User: The target is a STAS domain-containing protein from Planctomycetaceae.

Target sequence: MTVQQGGILQVYHVGPLCVAGFGGRDILDTFSVKDIRDELLELVRDHDCETLALDLTGVKLIPSGMLGLLASMRDLDIEIHLYNPSDDIRDVLEITKLNQFMQLHDVEIPY

Starting binder: NPDKEYDRKLGTDFLIYLLKYGIDSDKVLKYFFKEFKKDGYDFEKVKKKLKENGVYTKKVAKYYKKYEN

The two are predicted to dock like this:
């Protein structure tokens, strides 16, 4: 199910739909946003992704720099999906209006 | 640490982006300034950037002052 590429993101699936995340662990805030960005861009370019889904299962806190990264991804001309964002993350996406530019899903992920 | 400085710059720039588009609710401002204090942002640098971008309004200053100490 999971494929480890790079040192930060677990890659669950590649193709026109790319799915990556943190394996359900609350570790997003332990990495620099720059390094996350570099891995996401590499993933998108290496697989010609039309949709990028980021699994936020278990993630409690999303730093403002990460919100800035998500906002900047509008420039990539791909669909952005977020899986299983916490209620707190949903609230932040709503007040910043980022929820207008990406799709939020509650899905079951077999870890 | 240059990577943390990059992350902080991105967070400050995102707040400025939101403010330029008129997104300045109490919840947004509280969220950003609470994080800026928690994550060790240089508040003088943040204030300077906000002023340079014309978004250091009375309302923004209220939240800045609440969290700078």
């Amino acid at each position: 199910m999971t494929v480890q590429q790079g040192g930060i993101l677990q890659v669950y699936h590649v193709g026109p739909l790319c799915v990556a995340g943190f394996g359900g662990r609350d570790i997003l805030d332990t990495f620099s946003v720059k390094d996350i960005r570099d891995e996401l861009l590499e993933l998108v370019r290496d697989h010609d992704c039309e949709t990028l889904a980021l699994d936020l299962t278990g993630v409690k806190l999303i730093p403002s720099g990460m919100l800035g990264l998500l906002a900047s991804m509008r420039d990539l001309d791909i669909e952005i999906h977020l899986y299983n964002p916490s209620d707190d993350i949903r609230d932040v996406l709503e007040i910043t209006k980022l929820n207008q530019f990406m799709q939020l899903h509650d899905v079951e992920i077999p870890y | 640490n240059p990577d943390k400085e990059y992350d902080r710059k991105l967070g400050t720039d995102f707040l400025i982006y939101l403010l330029k588009y008129g997104i300045d609710s109490d919840k947004v401002l509280k969220y950003f300034f609470k994080e800026f204090k928690k994550d060790g942002y240089d508040f003088e640098k943040v204030k300077k950037k906000l002023k340079e971008n014309g978004v250091y309004t009375k309302k923004v200053a209220k939240y800045y002052k609440k969290y700078e100490n």

Reply: All structures and outcomes here are computed predictions, with no confirmation by experiment.

User: The binder's Val28, in helix 2, rests against the target's Ile95. What does valine 28 to tyrosine do?

Reply: It is predicted to impair binding. The binder can no longer be placed reliably on the target, perhaps because the ring is too large for the space valine fills.

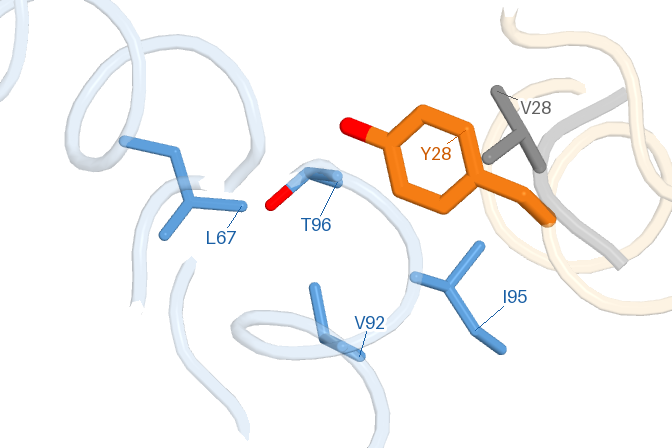
Valine 28 to tyrosine, with the old side chain gray, the new one orange, and target Leu67, Val92, Ile95 and Thr96 blue. Throughout, dashed lines are the polar contacts of just the one model drawn; the discussion ignores those that don't recur across predictions.

User: In helix 1, Leu10 touches target Val33 and Gly65. What about leucine 10 to histidine?

Reply: This design comes out behind the start in the prediction. Its bound arrangement is uncertain, but a polar ring plausibly suits this nonpolar patch less well than leucine.

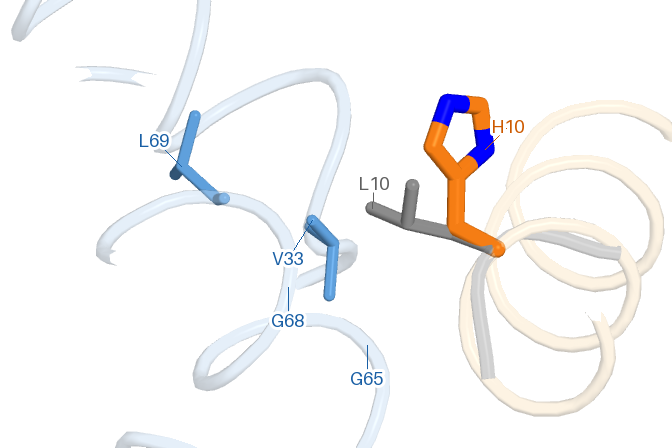
Leucine 10 to histidine, beside target Val33, Gly65, Gly68 and Leu69.

User: The binder's Glu35, in helix 2, lies against target Pro63 and Ser64, hydrogen bonding to the serine's backbone and side chain. And glutamate 35 to aspartate?

Reply: Predicted binding is greatly improved, and this becomes the current lead. Aspartate makes the same contacts, and binder Phe36 now meets target Ser64. The shorter side chain may hold those hydrogen bonds with less freedom to lose on binding.

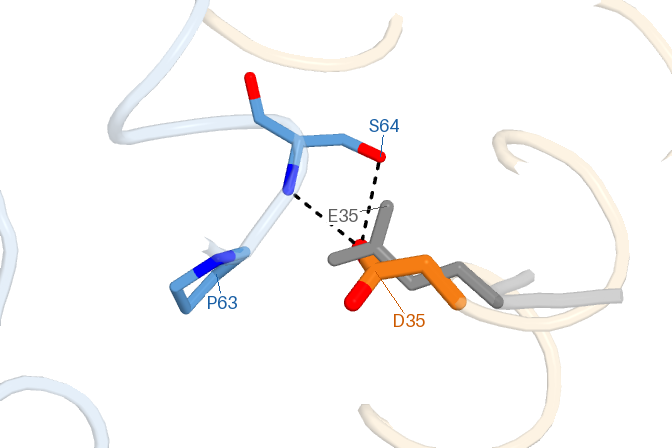
Glutamate 35 to aspartate, with target Pro63 and Ser64.

User: Binder Asp3, in helix 1, sits near the like-charged target Asp35, while Lys38, in helix 2, grazes target Leu61. How does aspartate 3 to leucine fare with lysine 38 to histidine?

Reply: The pair gives a poorer predicted binder. Neither new residue keeps a consistent contact, though binder Asp7 gains a hydrogen bond to target Ser32. Removing the repulsion seems insufficient here, and either replacement could be responsible.

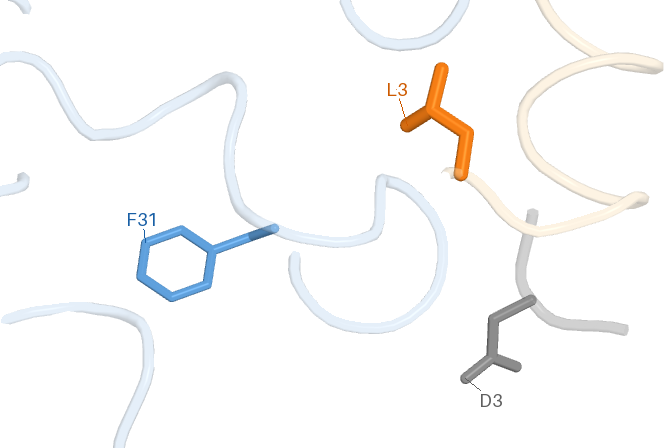
Aspartate 3 to leucine near target Phe31, with the old binder laid onto the new pose.

User: The binder's loop residue Ile23 touches target Lys97, and Asp39, in helix 2, just reaches target Pro63. What of isoleucine 23 to lysine with aspartate 39 to tyrosine?

Reply: Predicted binding is essentially unchanged, so neither is kept. Lys23 retains the Lys97 contact and Tyr39 settles against Pro63. At target Ser64, binder Tyr41 gains a hydrogen bond while Phe36 loses contact, changes that may offset each other.

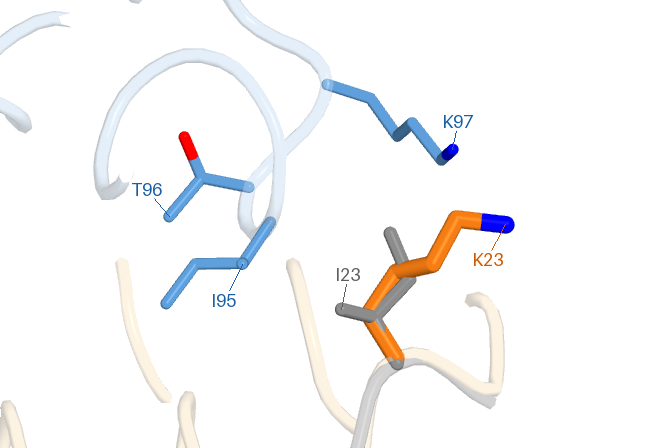
Isoleucine 23 to lysine, beside target Ile95, Thr96 and Lys97.

User: Binder Tyr31, in helix 2, hydrogen bonds to the target's Ile62 backbone and touches its Leu67 and Val92. Suppose tyrosine 31 to phenylalanine comes with aspartate 3 to asparagine, near target Asp35?

Reply: This design comes out ahead in the prediction, and both replacements join the current lead. Asn3 hydrogen bonds to target Asp35 and touches Lys34. Phe31 gives up the backbone bond and sits against target Ser64, Leu67 and Val92. Binder Tyr41 again bonds to Ser64 as Phe36 leaves it. Relieved repulsion or a better nonpolar fit could explain the gain, but their shares cannot be separated.

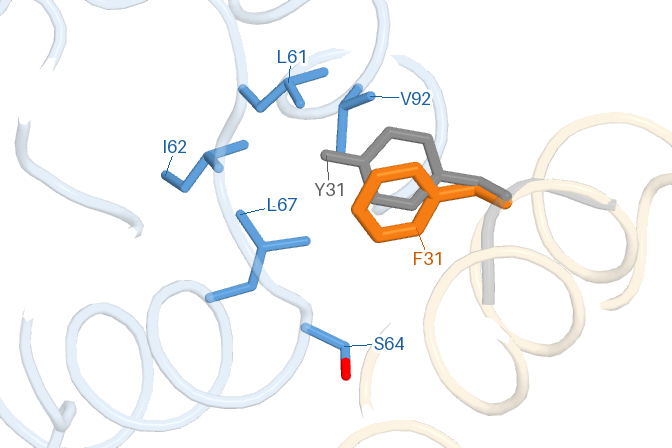
Tyrosine 31 to phenylalanine, among target Leu61, Ile62, Ser64, Leu67 and Val92.

User: Binder Asp35 touches target Pro63 and hydrogen bonds to Ser64. What follows from aspartate 35 to proline?

Reply: Predicted binding is sharply reduced. Proline makes no lasting contact with the target. Its side chain cannot accept hydrogen bonds, and it may also distort helix 2.

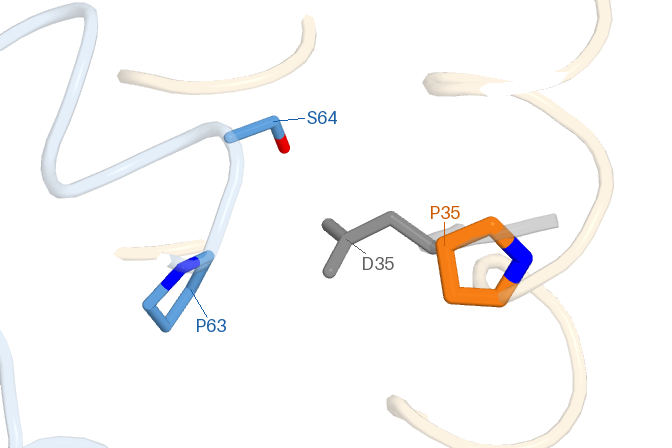
Aspartate 35 to proline, with target Pro63 and Ser64.

User: Asp7, in the binder's helix 1, touches target Ser32 and Val33 and hydrogen bonds to the backbone of Val33 and Lys34. How about aspartate 7 to leucine?

Reply: It is a far poorer predicted binder, and no dependable complex emerges. Leucine is similar in size but has no oxygen on its side chain, so it probably leaves those backbone groups without a partner.

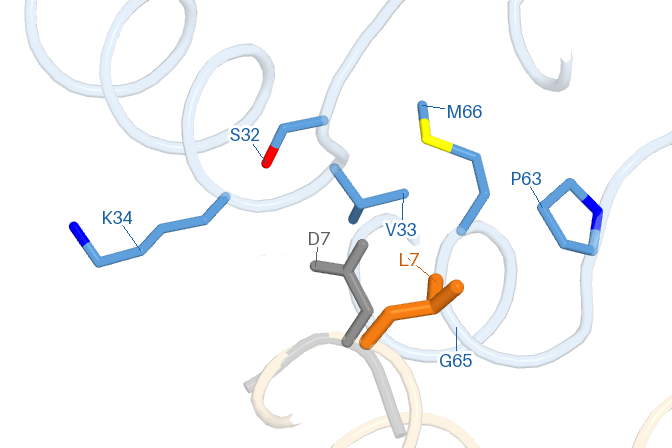
Aspartate 7 to leucine, near target Ser32, Val33, Lys34 and Gly65.

User: The binder's Tyr41 reaches from a loop to hydrogen bond with target Ser64. What does tyrosine 41 to leucine change?

Reply: Predicted binding stays about level, and the current lead keeps tyrosine. Leucine has no persistent contact with the target, which suggests that this hydrogen bond contributes little.

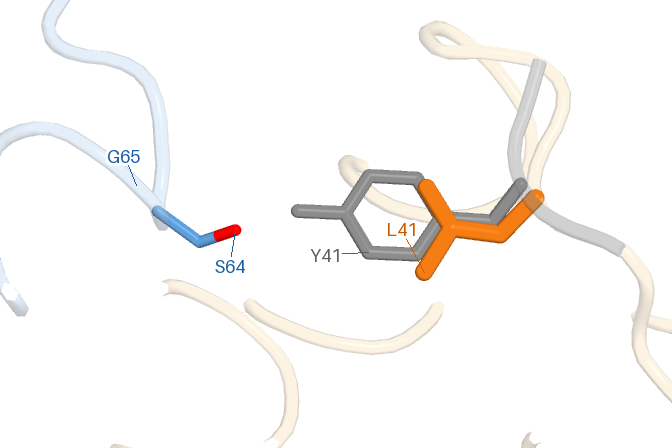
Tyrosine 41 to leucine, with target Ser64 and Gly65.

User: Binder Leu18, in helix 1, leans on target Thr96, while Asp7 holds the target backbone at Val33 and Lys34. What about aspartate 7 to glutamate with leucine 18 to asparagine?

Reply: Together they are predicted to impair binding. Glu7 touches Val33 without the backbone bonds, and Asn18 only brushes Thr96. Binder Asn3 loses its bond to target Asp35, although Asn3, Tyr6 and Tyr17 gain packing against target Ser32, Val33 and Arg74, respectively. Glutamate may be too long for the site, but losing the leucine could also matter.

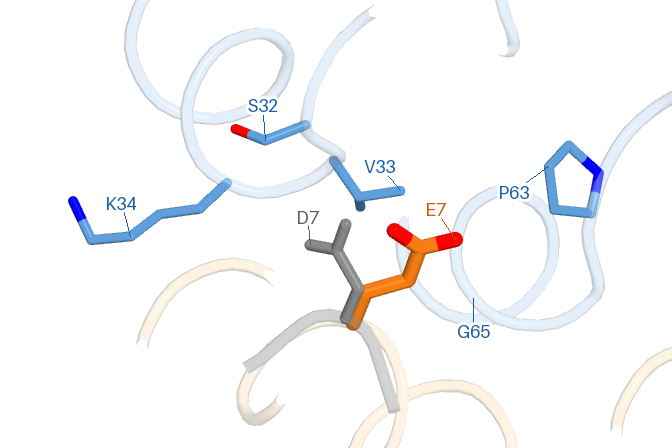
Aspartate 7 to glutamate, near target Ser32, Val33 and Lys34.

User: And aspartate 7 to serine, at that same stretch of backbone, with valine 28 to leucine, against target Ile95?

Reply: The design falls far behind in the prediction. Leu28 still meets Ile95, while Ser7 touches target Val33 without bonding to the backbone. Binder Asn3 again loses its hydrogen bond, as it and Tyr6 pick up target Ser32 and Val33. The missing bonds are a likely cause, though the larger residue at 28 may contribute.

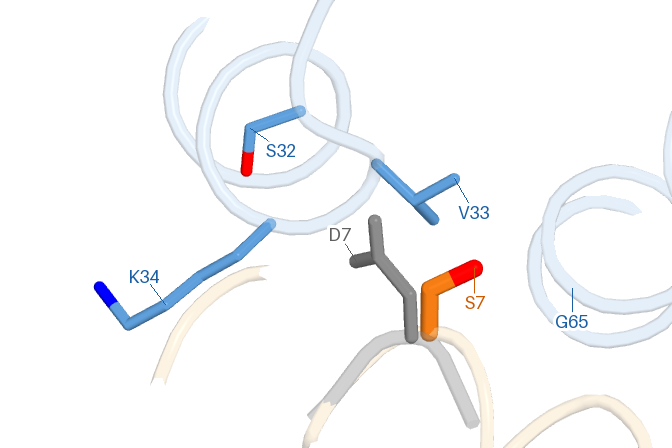
Aspartate 7 to serine, near target Ser32, Val33, Lys34 and Gly65.

User: In the current lead, binder Leu10 lies on target Gly65 and Leu69, a helical turn from Asp7 and its backbone bonds. What happens with aspartate 7 to glycine plus leucine 10 to lysine?

Reply: Predicted binding is greatly reduced. Gly7 scarcely reaches target Val33 and Gly65, and Lys10 lies along Gly65 and Gly68. Binder Tyr6 gains contact with Val33, but Asn3 loses its bond to target Asp35. Lost hydrogen bonds, a looser helix and a charge on a nonpolar patch could each play a part.

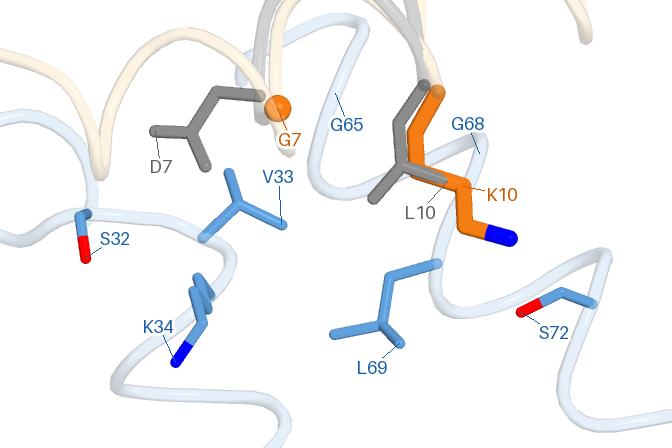
Leucine 10 to lysine and aspartate 7 to glycine, with target Val33, Lys34, Gly65, Gly68 and Leu69.

User: Phe14, in the binder's helix 1, nestles among target Leu67, Gly68, Ala71, Thr96 and Leu98. What if phenylalanine 14 to valine accompanies aspartate 35 to methionine, at the bonds to target Ser64?

Reply: The result is a much poorer predicted binder. With no trustworthy placement, its contacts cannot be read. Valine probably underfills the ring's site, and methionine cannot reproduce the carboxylate's bonds, but neither effect is isolated.

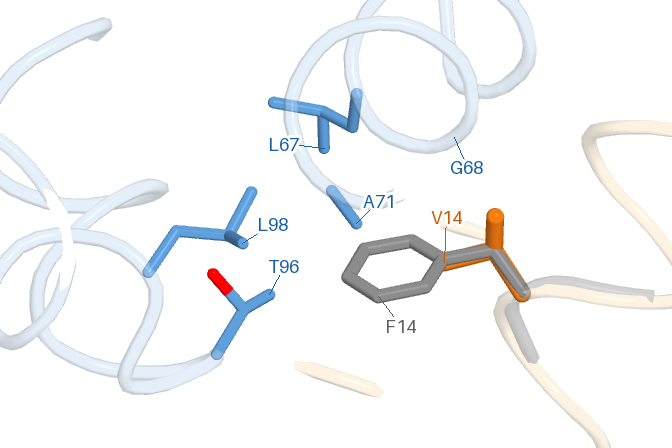
Phenylalanine 14 to valine, laid onto the earlier design's pose, with target Leu67, Gly68, Ala71, Thr96 and Leu98.

User: Binder Asp39 makes only glancing contact with target Pro63. How does aspartate 39 to arginine fare?

Reply: It is predicted to improve binding and is carried into the current lead. Arg39 rests on Pro63 and forms a salt bridge with target Asp29. Tyrosine also reaches Pro63 in the earlier paired design, without a gain, so the complementary charge is the likelier explanation.

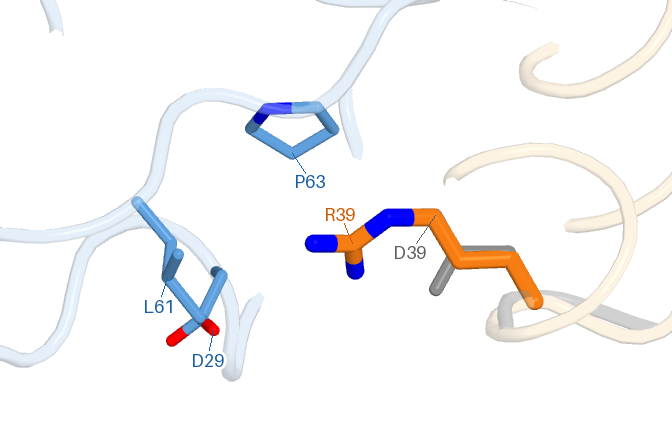
Aspartate 39 to arginine, with target Asp29, Leu61 and Pro63.

User: Tyr6, in the binder's helix 1, lies against target Lys34 and Arg37 and hydrogen bonds to the arginine. What about tyrosine 6 to glutamate?

Reply: It comes out behind in the prediction. Glu6 keeps only Lys34, while binder Asn3 loses its packing on Lys34 and binder Asp35 its packing on target Pro63. The ring's reach and broad surface seem to serve these basic residues better than an opposite charge does.

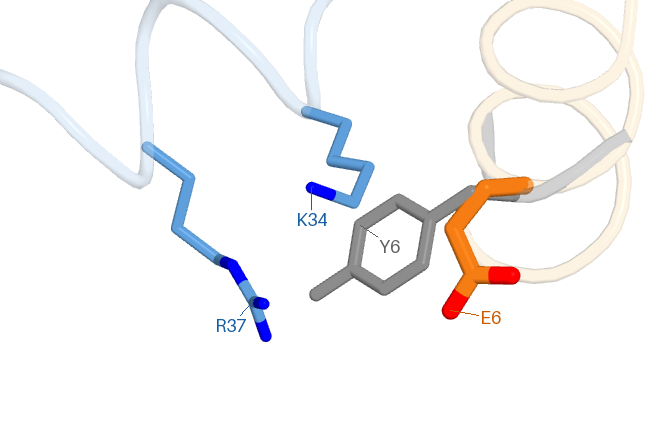
Tyrosine 6 to glutamate, beside target Lys34 and Arg37.

User: Where binder Val28 meets target Ile95, what does valine 28 to phenylalanine do?

Reply: It is predicted to impair binding severely. Despite its size, the ring only skims target Ile95 and Thr96. Taken with the tyrosine result, this suggests that an aromatic side chain fits poorly here.

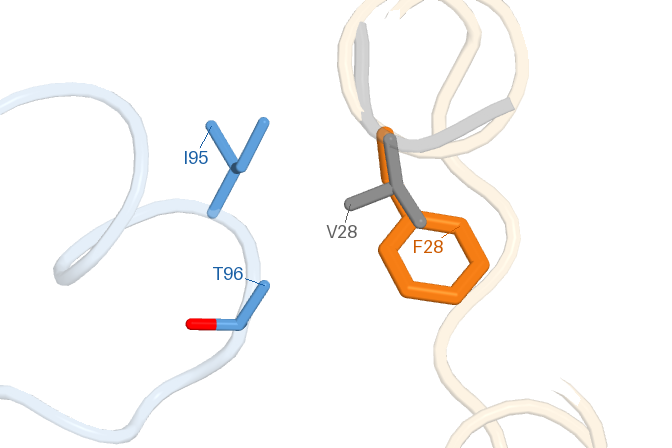
Valine 28 to phenylalanine, beside target Ile95 and Thr96.

User: Its neighbor in helix 2, Lys27, also touches target Ile95. And lysine 27 to arginine?

Reply: Predicted binding is about the same, so lysine stays. Arg27 keeps the Ile95 contact and adds a salt bridge to target Asp91. The contacts do not explain why that brings no gain.

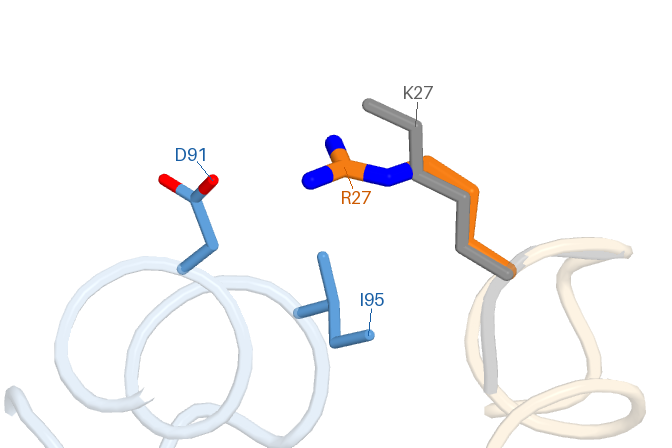
Lysine 27 to arginine, with target Asp91 and Ile95.

User: Binder Asp35 still sits on target Pro63 and bonds to Ser64. What is the effect of aspartate 35 to asparagine?

Reply: The design lands far behind in the prediction, with no well-defined position on the target. Asparagine has nearly the same shape, but it drops the charge and exchanges an acceptor oxygen for a donor group. The site therefore appears to need a carboxylate as well as a short side chain.

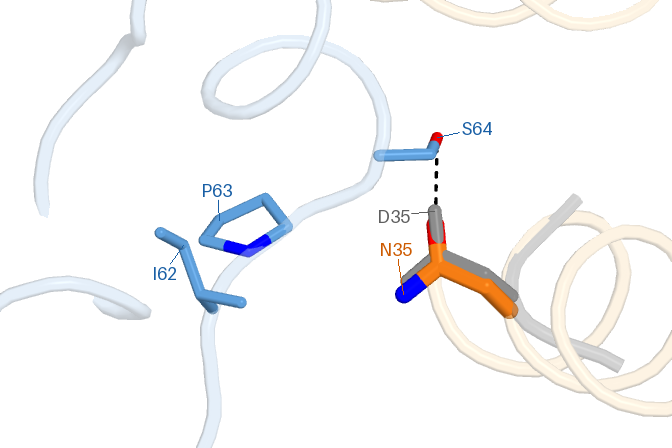
Aspartate 35 to asparagine, with target Ile62, Pro63 and Ser64.

User: Gly11, in the binder's helix 1, lightly contacts target Ser64 and Gly65. What about glycine 11 to asparagine?

Reply: Predicted binding is much reduced, and the modelled complex is unreliable. Having no side chain probably lets glycine bring the helix close to the target, where asparagine would crowd it.

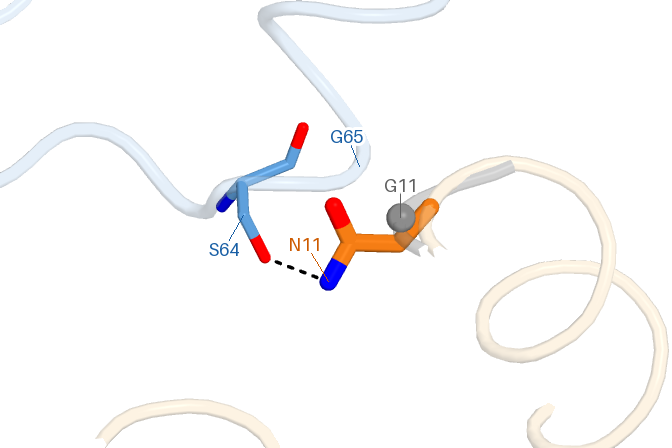
Glycine 11 to asparagine, beside target Ser64 and Gly65.

User: Which design is best overall, and what does this target want from a binder?

Reply: The best combines aspartate 3 to asparagine, tyrosine 31 to phenylalanine, glutamate 35 to aspartate and aspartate 39 to arginine. It is a far better predicted binder than the start.

Its sequence: NPNKEYDRKLGTDFLIYLLKYGIDSDKVLKFFFKDFKKRGYDFEKVKKKLKENGVYTKKVAKYYKKYEN

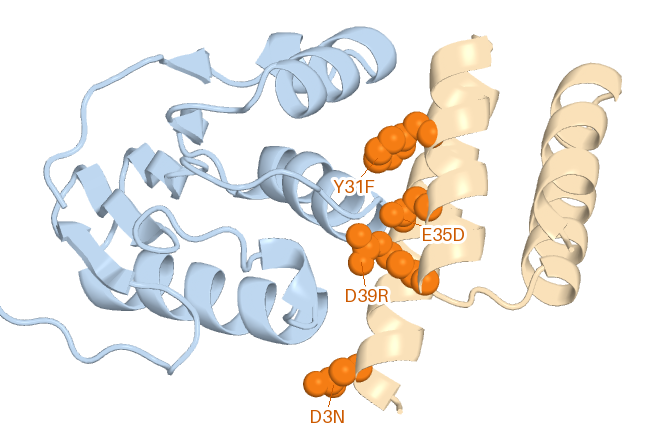
The whole final complex, with the target pale blue, the binder pale orange and the side chains that differ from the start as orange spheres.

The predictions favor short carboxylates that meet the target's backbone: binder Asp7 at target Val33 and Lys34, and binder Asp35 at target Ser64. Alongside them lies a nonpolar face, with binder Leu10 on target Gly65, Phe14 in the patch around Leu67 and Ala71, and a compact Val28 on Ile95. Binder Gly11 seems to allow a close approach.

Toward the edges, they favor binder Tyr6 against target Lys34 and Arg37, and Arg39 opposite target Asp29. Binder Asn3 and Phe31 are supported only as a pair, and the case for Phe14 rests on its contacts and a paired replacement. Binder positions 27 and 41 appear more tolerant.

The predictions argue against aromatic rings at binder position 28, added bulk at 11, polar residues at 10, glutamate at 6, and giving up either aspartate, even for a close chemical relative.